Our target was the UPF0122 protein AB8B22_01685. Its site was mostly helical, with hydrophobic and charged side chains near the N-terminus, a short loop, and a few residues farther along the chain.

The target sequence was: MNKLEKLEDFLRHSILFLYYGELFSKKQREYLELYFEENSSFSEIAKKYKITRQAVYDNIKRGIKQLDEYEEKLKIFEKEKELKNKLLFLKSNFTLENLEKIIKEFDYDENLE

The starting minibinder, 63 residues in three helices, was: MAREIARLKRAGDFRGAAQTFRENADEFLKWFNENDGPLSREELEIFAQRLDAMADAQEAAQQ

Folding the sequences together gives this model.
Amino acid sequence: MNKLEKLEDFLRHSILFLYYGELFSKKQREYLELYFEENSSFSEIAKKYKITRQAVYDNIKRGIKQLDEYEEKLKIFEKEKELKNKLLFLKSNFTLENLEKIIKEFDYDENLE
Amino acid sequence: MAREIARLKRAGDFRGAAQTFRENADEFLKWFNENDGPLSREELEIFAQRLDAMADAQEAAQQ
């Protein structure tokens, strides 16, 4: 994976943690909070919990994999992006018909897409 | 700082995200390179330019 892809993945997972952080156990969430929100290094986290840097890395990588699994199943970020794009389209192209079409998608959409 | 960049990108404020990277490049690189690196300052600027390009495309699509 090239370096820019790693940076993009980091930002994407930071966003997913905003959506799914509450689904983690307290301890796993603490690791991810320190990594994503506090900018703590693996070494700093290892000192805090008196474990190896490798153990911290392994815990965080498991959490990242779980974030991907949550998004794959629940798609909250994907659907929020889709809705935002529809609203931006409506903002630039407002008609009552366009508004009603967007509203209708929610009336039917208890069926998952 | 990484959280703020993610929030700006999520909100579609790609211009703001790019600027935040540039304003905080040294701090971000120090942290990122301890954990996930190496990433050079030049590579971070390339990424910031990609965010600016996304902002340009978004603005053009809204015209």
């Amino acid at each position: 994976m090239n370096k820019l892809e790693k940076l993009e993945d980091f930002l994407r997972h930071s966003i997913l943690f905003l959506y799914y952080g509450e689904l983690f156990s307290k301890k796993q969430r603490e690791y991810l909070e320190l990594y994503f929100e506090e900018n703590s290094s693996f070494s700093e986290i290892a000192k805090k919990y008196k474990i190896t840097r490798q153990a911290v890395y392994d815990n965080i990588k498991r959490g990242i994999k779980q974030l991907d699994e949550y998004e794959e199943k629940l798609k909250i970020f994907e659907k929020e992006k889709e809705l935002k794009n529809k609203l931006l389209f409506l903002k630039s192209n407002f008609t009552l018909e366009n508004l009603e079409k967007i509203i209708k998608e929610f009336d039917y959409d208890e069926n998952l897409e | 700082m990484a959280r703020e960049i993610a929030r700006l990108k999520r909100a579609g404020d790609f211009r703001g995200a790019a600027q935040t990277f540039r304003e905080n490049a040294d701090e971000f690189l120090k942290w990122f390179n301890e954990n996930d690196g190496p990433l050079s300052r030049e590579e971070l600027e390339i990424f910031a330019q990609r965010l600016d390009a996304m902002a340009d495309a978004q603005e053009a699509a809204q015209q």

Every structure and binding outcome here came from computation, and none was measured. Each design was compared with the best one up to that point, which I'll call the parent sequence.

We began with A2Y, N35A and P38D, and the modelled complex appeared less stable than the parent's. Binder A2 had rested on target F10, while binder P38 only grazed target K3. In helix 2, binder N35 had packed against target Y35, S41 and F42, hydrogen-bonding to the F42 backbone. Alanine cannot make that side-chain bond, but the design had no reliable pose, and no single edit could be blamed.

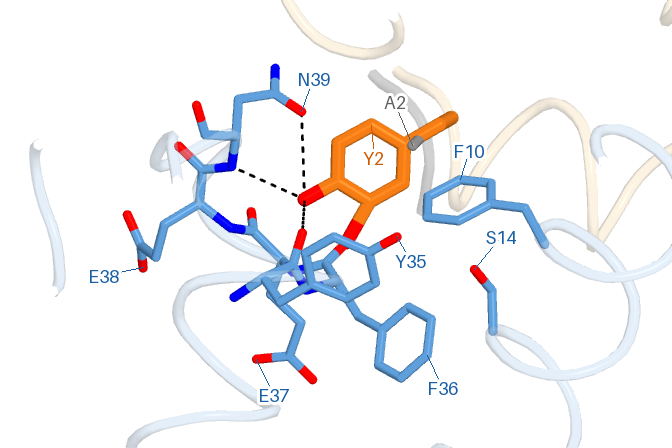
Binder edit A2Y near target F10 and N39, with the old side chain gray, the new one orange and target residues blue. In every panel, a dashed line is a polar contact in that particular model; some don't hold up in repeat predictions, and the text doesn't count them.

A11E with N35L raised a flag for a predicted loss of affinity. Binder A11, in helix 1, had made a backbone hydrogen bond with target K84. Leucine at 35, though close to asparagine in size, lacks its hydrogen-bonding amide. That may have mattered, but the new contacts were too uncertain to read.

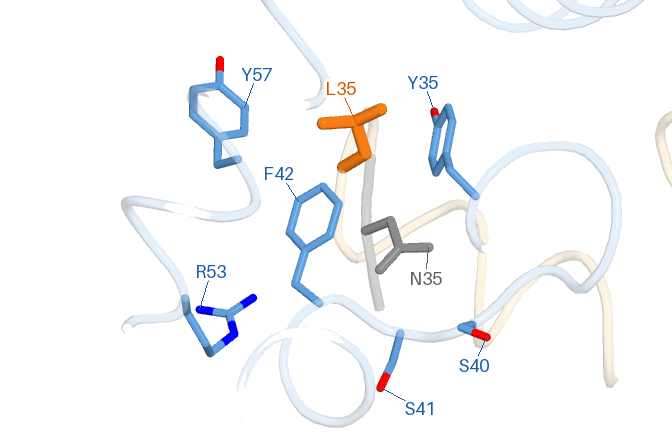
Binder edit N35L beside target Y35, S41 and F42.

After G12I alone, predicted affinity fell. This binder loop glycine had only brushed target K84, and with isoleucine the binder could not be placed confidently. Perhaps the loop needed a backbone shape that glycine adopts more easily.

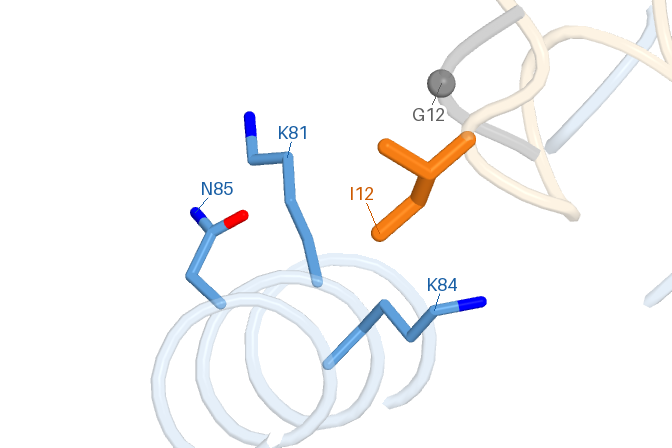
Binder edit G12I near target K81, K84 and N85.

Carrying L44H, the computed complex looked less stable. Binder L44, in helix 3, had scarcely reached target L7, so its contacts explained little. The more polar histidine may have disturbed the binder's own packing, though no dependable pose emerged.

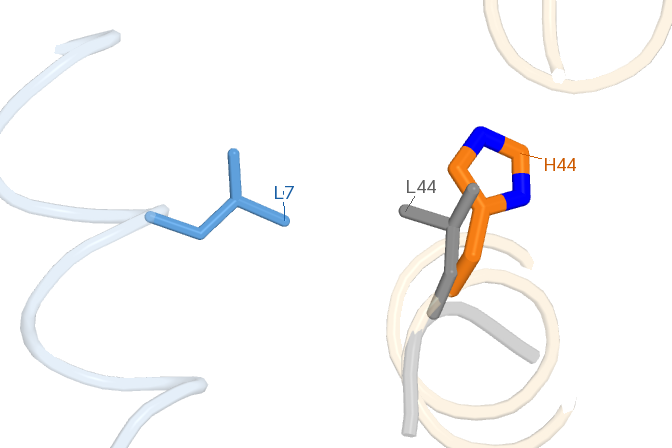
Binder edit L44H with target L7.

A2G, F32Y and F47Y together signalled a large predicted gain in affinity. In helix 2, binder F32 had packed against target K6 and L7; tyrosine lay against target L7 and F10 and hydrogen-bonded to the L7 backbone. In helix 3, binder Y47 kept the old ring's packing with target L7, E8 and L11, gave up L4, and added a hydrogen bond to E8. Binder G2 left target F10, and binder A6 picked up target I15, while some packing was lost at binder I5, F21 and E43.

Both tyrosines thus added a polar bond while still covering leucines, a plausible source of the gain, although the edits were not separated. This design became the parent sequence.

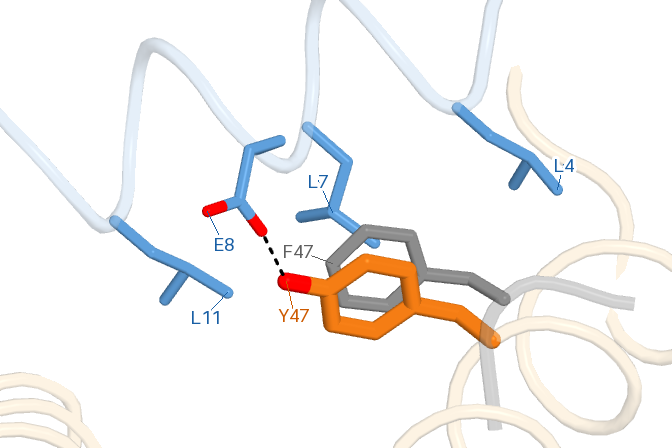
Binder edit F47Y among target L4, L7, E8 and L11.

Expected affinity after A6E and D36T was reduced. Binder A6, in helix 1, had sat against target S14 and I15. Glutamate reached target L11 and I15 but brought its negative charge close to target E8, suggesting repulsion. In helix 2, binder T36 kept the aspartate's hydrogen bond to target Y35 and added contact with target K6.

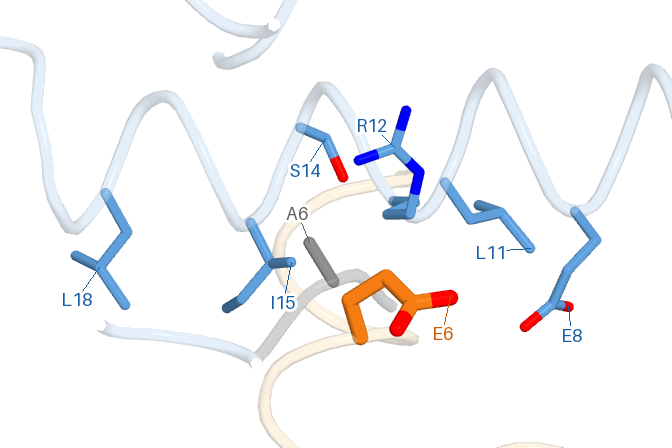
Binder edit A6E near target E8, L11 and I15.

With A6P and D36V, the modelled complex appeared more stable. Proline kept the alanine's packing against target S14 and I15. Valine traded the hydrogen bond to target Y35 for packing against target F10 and a backbone hydrogen bond with target K6. Elsewhere, binder R3 gained a salt bridge to target E38, and binder R7 reached target L18. A compact hydrophobic side chain may have suited the target's F10 ring, but the credit belonged to the pair, and both were carried forward.

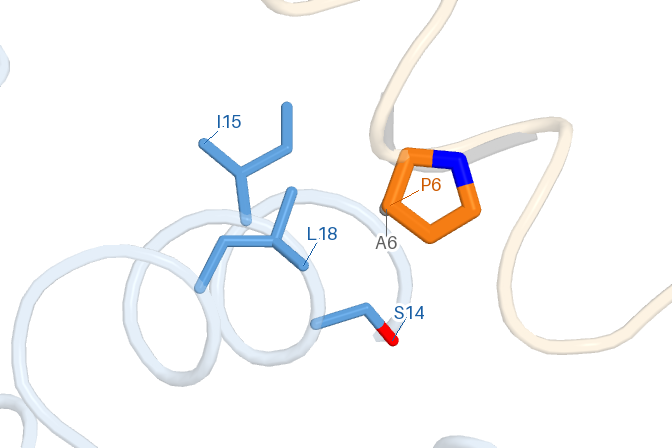
Binder edit A6P beside target S14, I15 and L18.

P6Y with N35V pointed to a loss in predicted affinity. Tyrosine added target L11 to the proline's contacts, while valine met target Y35 and F42 without the asparagine's bond to the F42 backbone. Binder G2, R3 and R7 also lost their links to target N39, E38 and L18, respectively. The extra packing apparently could not make up for those losses.

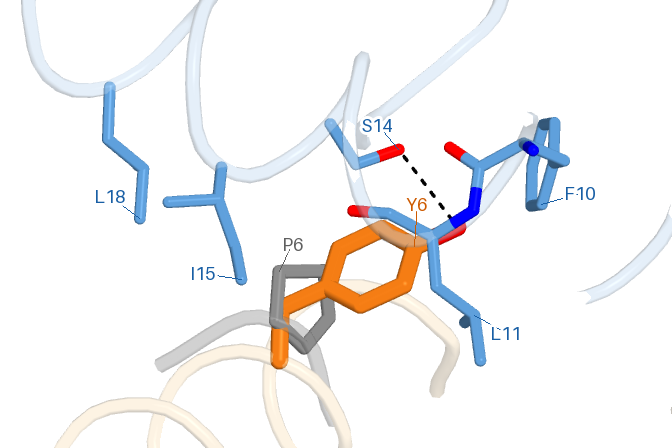
Binder edit P6Y beside target L11, S14 and I15.

After Y32V, predicted affinity dropped sharply, and the pose became uncertain. Binder Y32 had spanned target L7 and F10 and bonded to the L7 backbone. Valine has neither that reach nor a hydroxyl, and because this edit came alone, it argued directly for the importance of position 32.

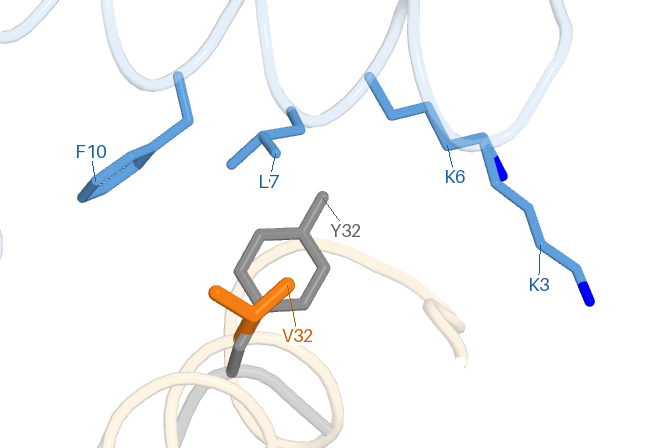
Binder edit Y32V near target K6, L7 and F10.

Carrying R10H and L39N, the complex was predicted to be far less stable, with no trustworthy pose. Binder R10, in helix 1, had lain along target I15 and Y19 and hydrogen-bonded to Y19, whereas binder loop residue L39 only skimmed target K3, L4 and L7. Losing arginine's long reach seemed the likelier cause, though neither edit was isolated.

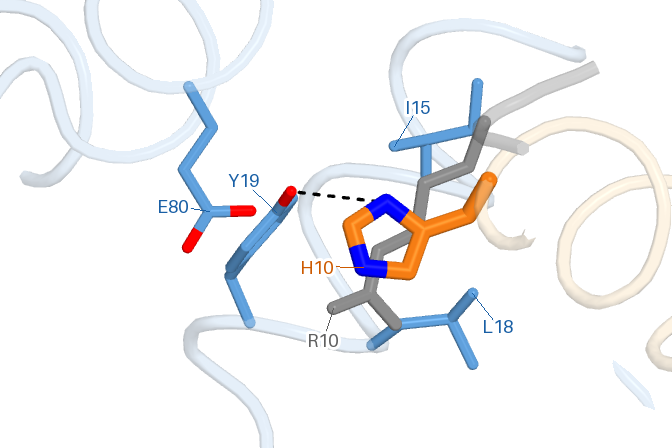
Binder edit R10H near target I15, Y19 and E80.

F21V drew a flag for a large predicted affinity loss. From binder helix 2, the phenylalanine had reached target L11, but valine held no consistent contact with the target. Binder G2, R3 and Y47 lost contacts too, although binder F28 gained one with target F10. The ring may therefore have both covered the leucine and helped seat the binder.

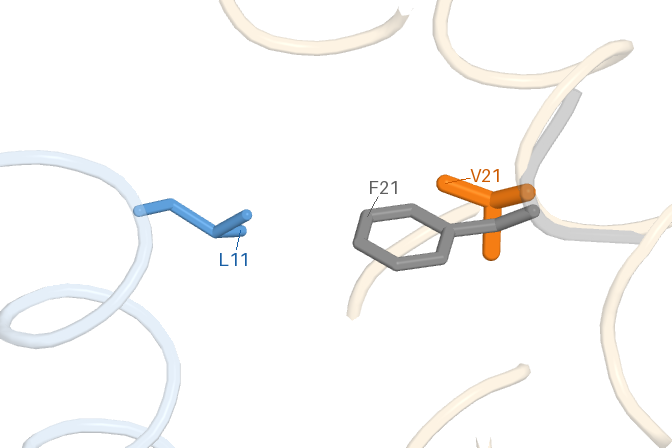
Binder edit F21V with target L11.

Computed affinity after W31T, N35M and L39W was greatly reduced. Binder W31, in helix 2, had nestled against target F10, Y35 and N39, hydrogen-bonding to the backbone of N39 and S40. Together with binder N35, it had held the region around the target's short loop. Threonine and methionine probably could not replace that chemistry, but without a credible pose, the added bulk at binder position 39 remained a suspect as well.

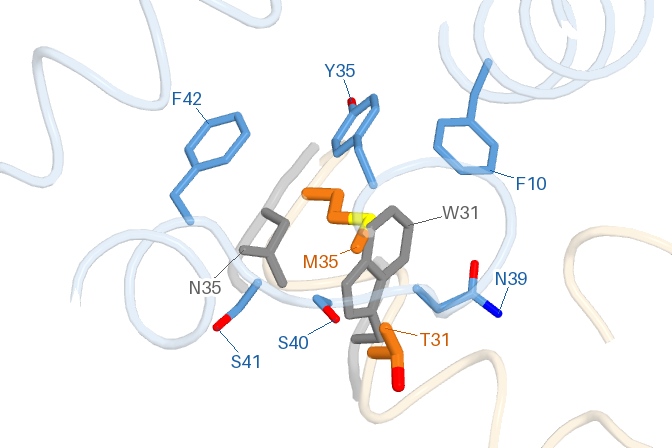
Binder edits N35M and W31T near target Y35, N39, S40 and F42.

With P6V and V36M, the modelled complex looked far less stable. Locally, little changed: binder V6 still met target S14 and I15 and added L18, and binder M36 still engaged target K6 and F10. Those contacts did not explain the drop. Binder R7, Y32 and Y47 each lost some packing, however, so the new side chains may have unsettled the wider fit.

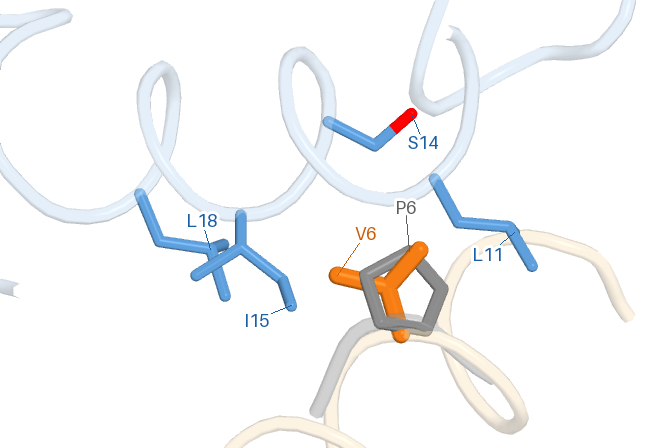
Binder edit P6V beside target S14, I15 and L18.

V36F on its own signalled a steep fall in predicted affinity. The new ring packed against target F10 and Y35, but the valine's backbone hydrogen bond with target K6 disappeared. Binder Y32 also came away from target F10, just as in the methionine design. A large residue at 36 may have crowded out that tyrosine.

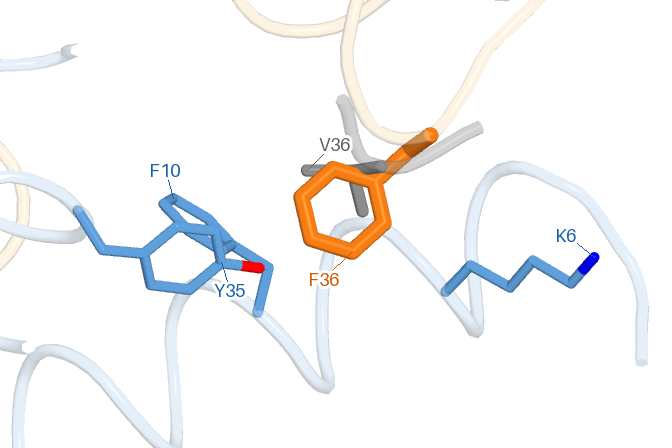
Binder edit V36F among target K6, F10 and Y35.

Predicted affinity after E43D was about unchanged. In binder helix 3, the shorter aspartate kept the salt bridge to target K3 without the glutamate's packing, and binder R3 lost its bridge to target E38. Side-chain length seemed to matter little here while the charge remained. The parent sequence kept E43.

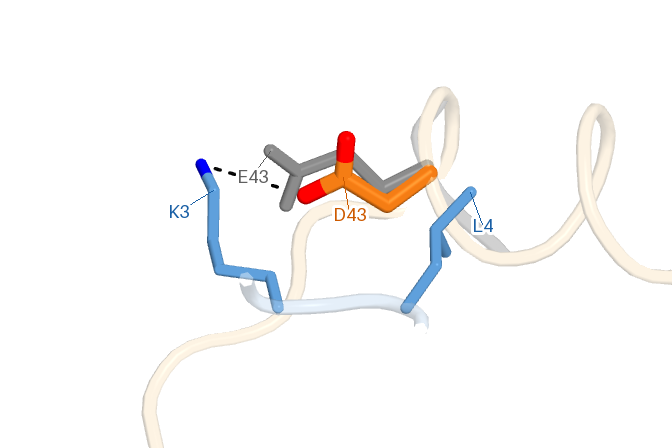
Binder edit E43D near target K3 and L4.

Carrying W31L, V36A and I46F, the computed complex appeared much less stable and had no well-defined pose. Leucine lacks the broad ring and NH group that tryptophan had offered the target loop. Alanine left less surface for target F10, and phenylalanine added bulk where binder I46, in helix 3, had met target L4. Any of these could have contributed.

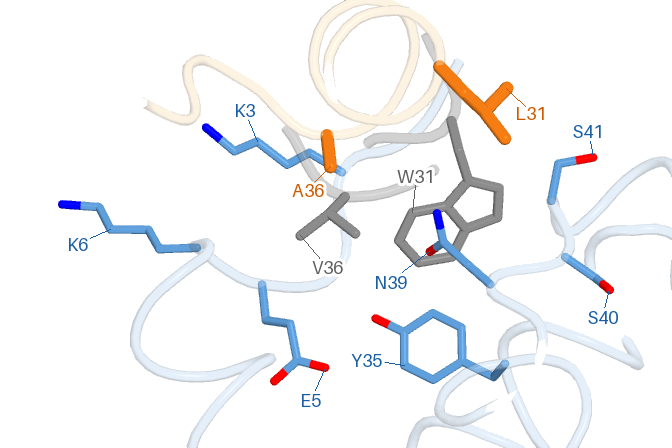
Binder edits W31L and V36A near target K6, Y35, N39 and S40.

A11Q, G12Y and Q62V were flagged for a large loss of expected affinity. Binder Y12 now leaned on target K84, which glycine had hardly touched, but binder Q11 lost the alanine's backbone hydrogen bond with that lysine. At the end of helix 3, binder V62 gave up a faint contact with target L88 and S92. The whole pose shifted, and binder R3 parted from target E37, which may have outweighed the new packing.

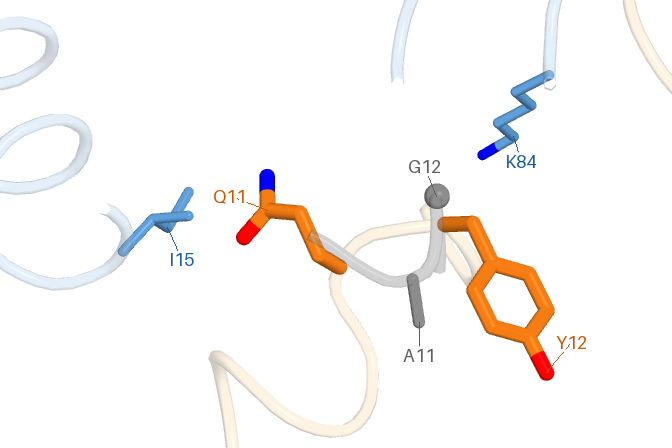
Binder edits A11Q and G12Y near target I15 and K84.

After R7M and L39E, modelled affinity declined. In binder helix 1, methionine covered target L18 as arginine had. Binder E39 turned the leucine's glancing contacts into a salt bridge with target K3 and packing against target L7. Yet binder G2 and V36 lost their backbone hydrogen bonds, and binder K9 lost its salt bridge to target E8, so the gains apparently came at a greater cost elsewhere.

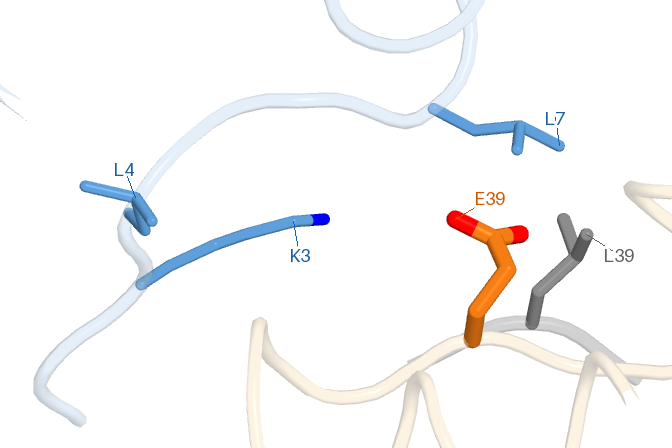
Binder edit L39E near target K3, L4 and L7.

With K9L, the predicted complex appeared more stable than the parent's. In binder helix 1, the lysine's salt bridge to target E8 gave way to leucine packing against target L11 and I15. Binder R10 also gained target L18, while binder Y47 lost its hydrogen bond to target E8. Covering that hydrophobic patch was probably worth more than polar bonds that had to compete with water. This edit was kept.

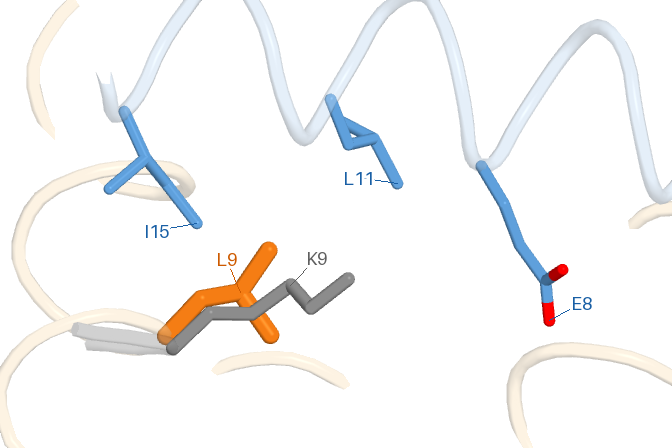
Binder edit K9L among target E8, L11 and I15.

That made the best design overall, carrying A2G, A6P, K9L, F32Y, D36V and F47Y, and it was predicted to bind far better than the start.

Its sequence was: MGREIPRLLRAGDFRGAAQTFRENADEFLKWYNENVGPLSREELEIYAQRLDAMADAQEAAQQ

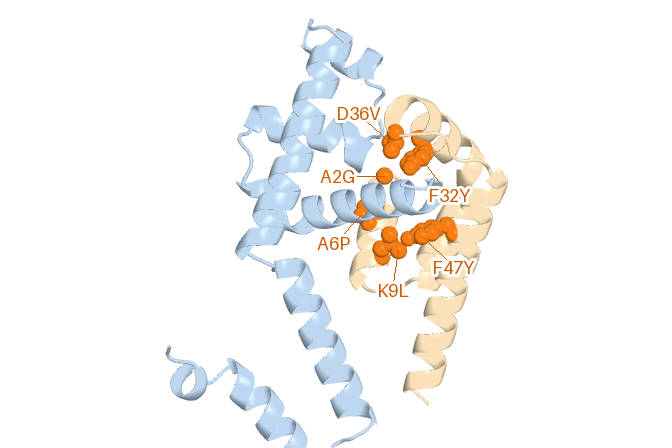
The whole final complex, with the target pale blue, the binder pale orange and side chains that differ from the start as orange spheres.

So what did this target want from a binder? The predictions favored hydrophobic cover along target L7, F10, L11, I15 and L18. On the binder, that meant leucine at 9 and aromatic rings at 21 and 32, each supported by a single edit. Glycine at 2, proline at 6, valine at 36 and tyrosine at 47 were favored too, although they arrived in combinations.

Around that core, the favored designs kept binder W31 and N35 for hydrogen bonds to the target backbone in and beside the short loop. They placed binder R3 against target E37 and E38, and binder R10 against target Y19 and E80. Either acidic side chain at binder position 43 served for target K3.

The predictions argued against shrinking binder 21 or 32 to valine, adding bulk at 12 or 36, or putting histidine at 44. With less certainty, since those edits came in groups, they also disfavored replacing binder R10, W31 or N35, or setting a negative charge at position 6, near target E8. A new contact often failed to raise predicted affinity when several established ones were lost along with it.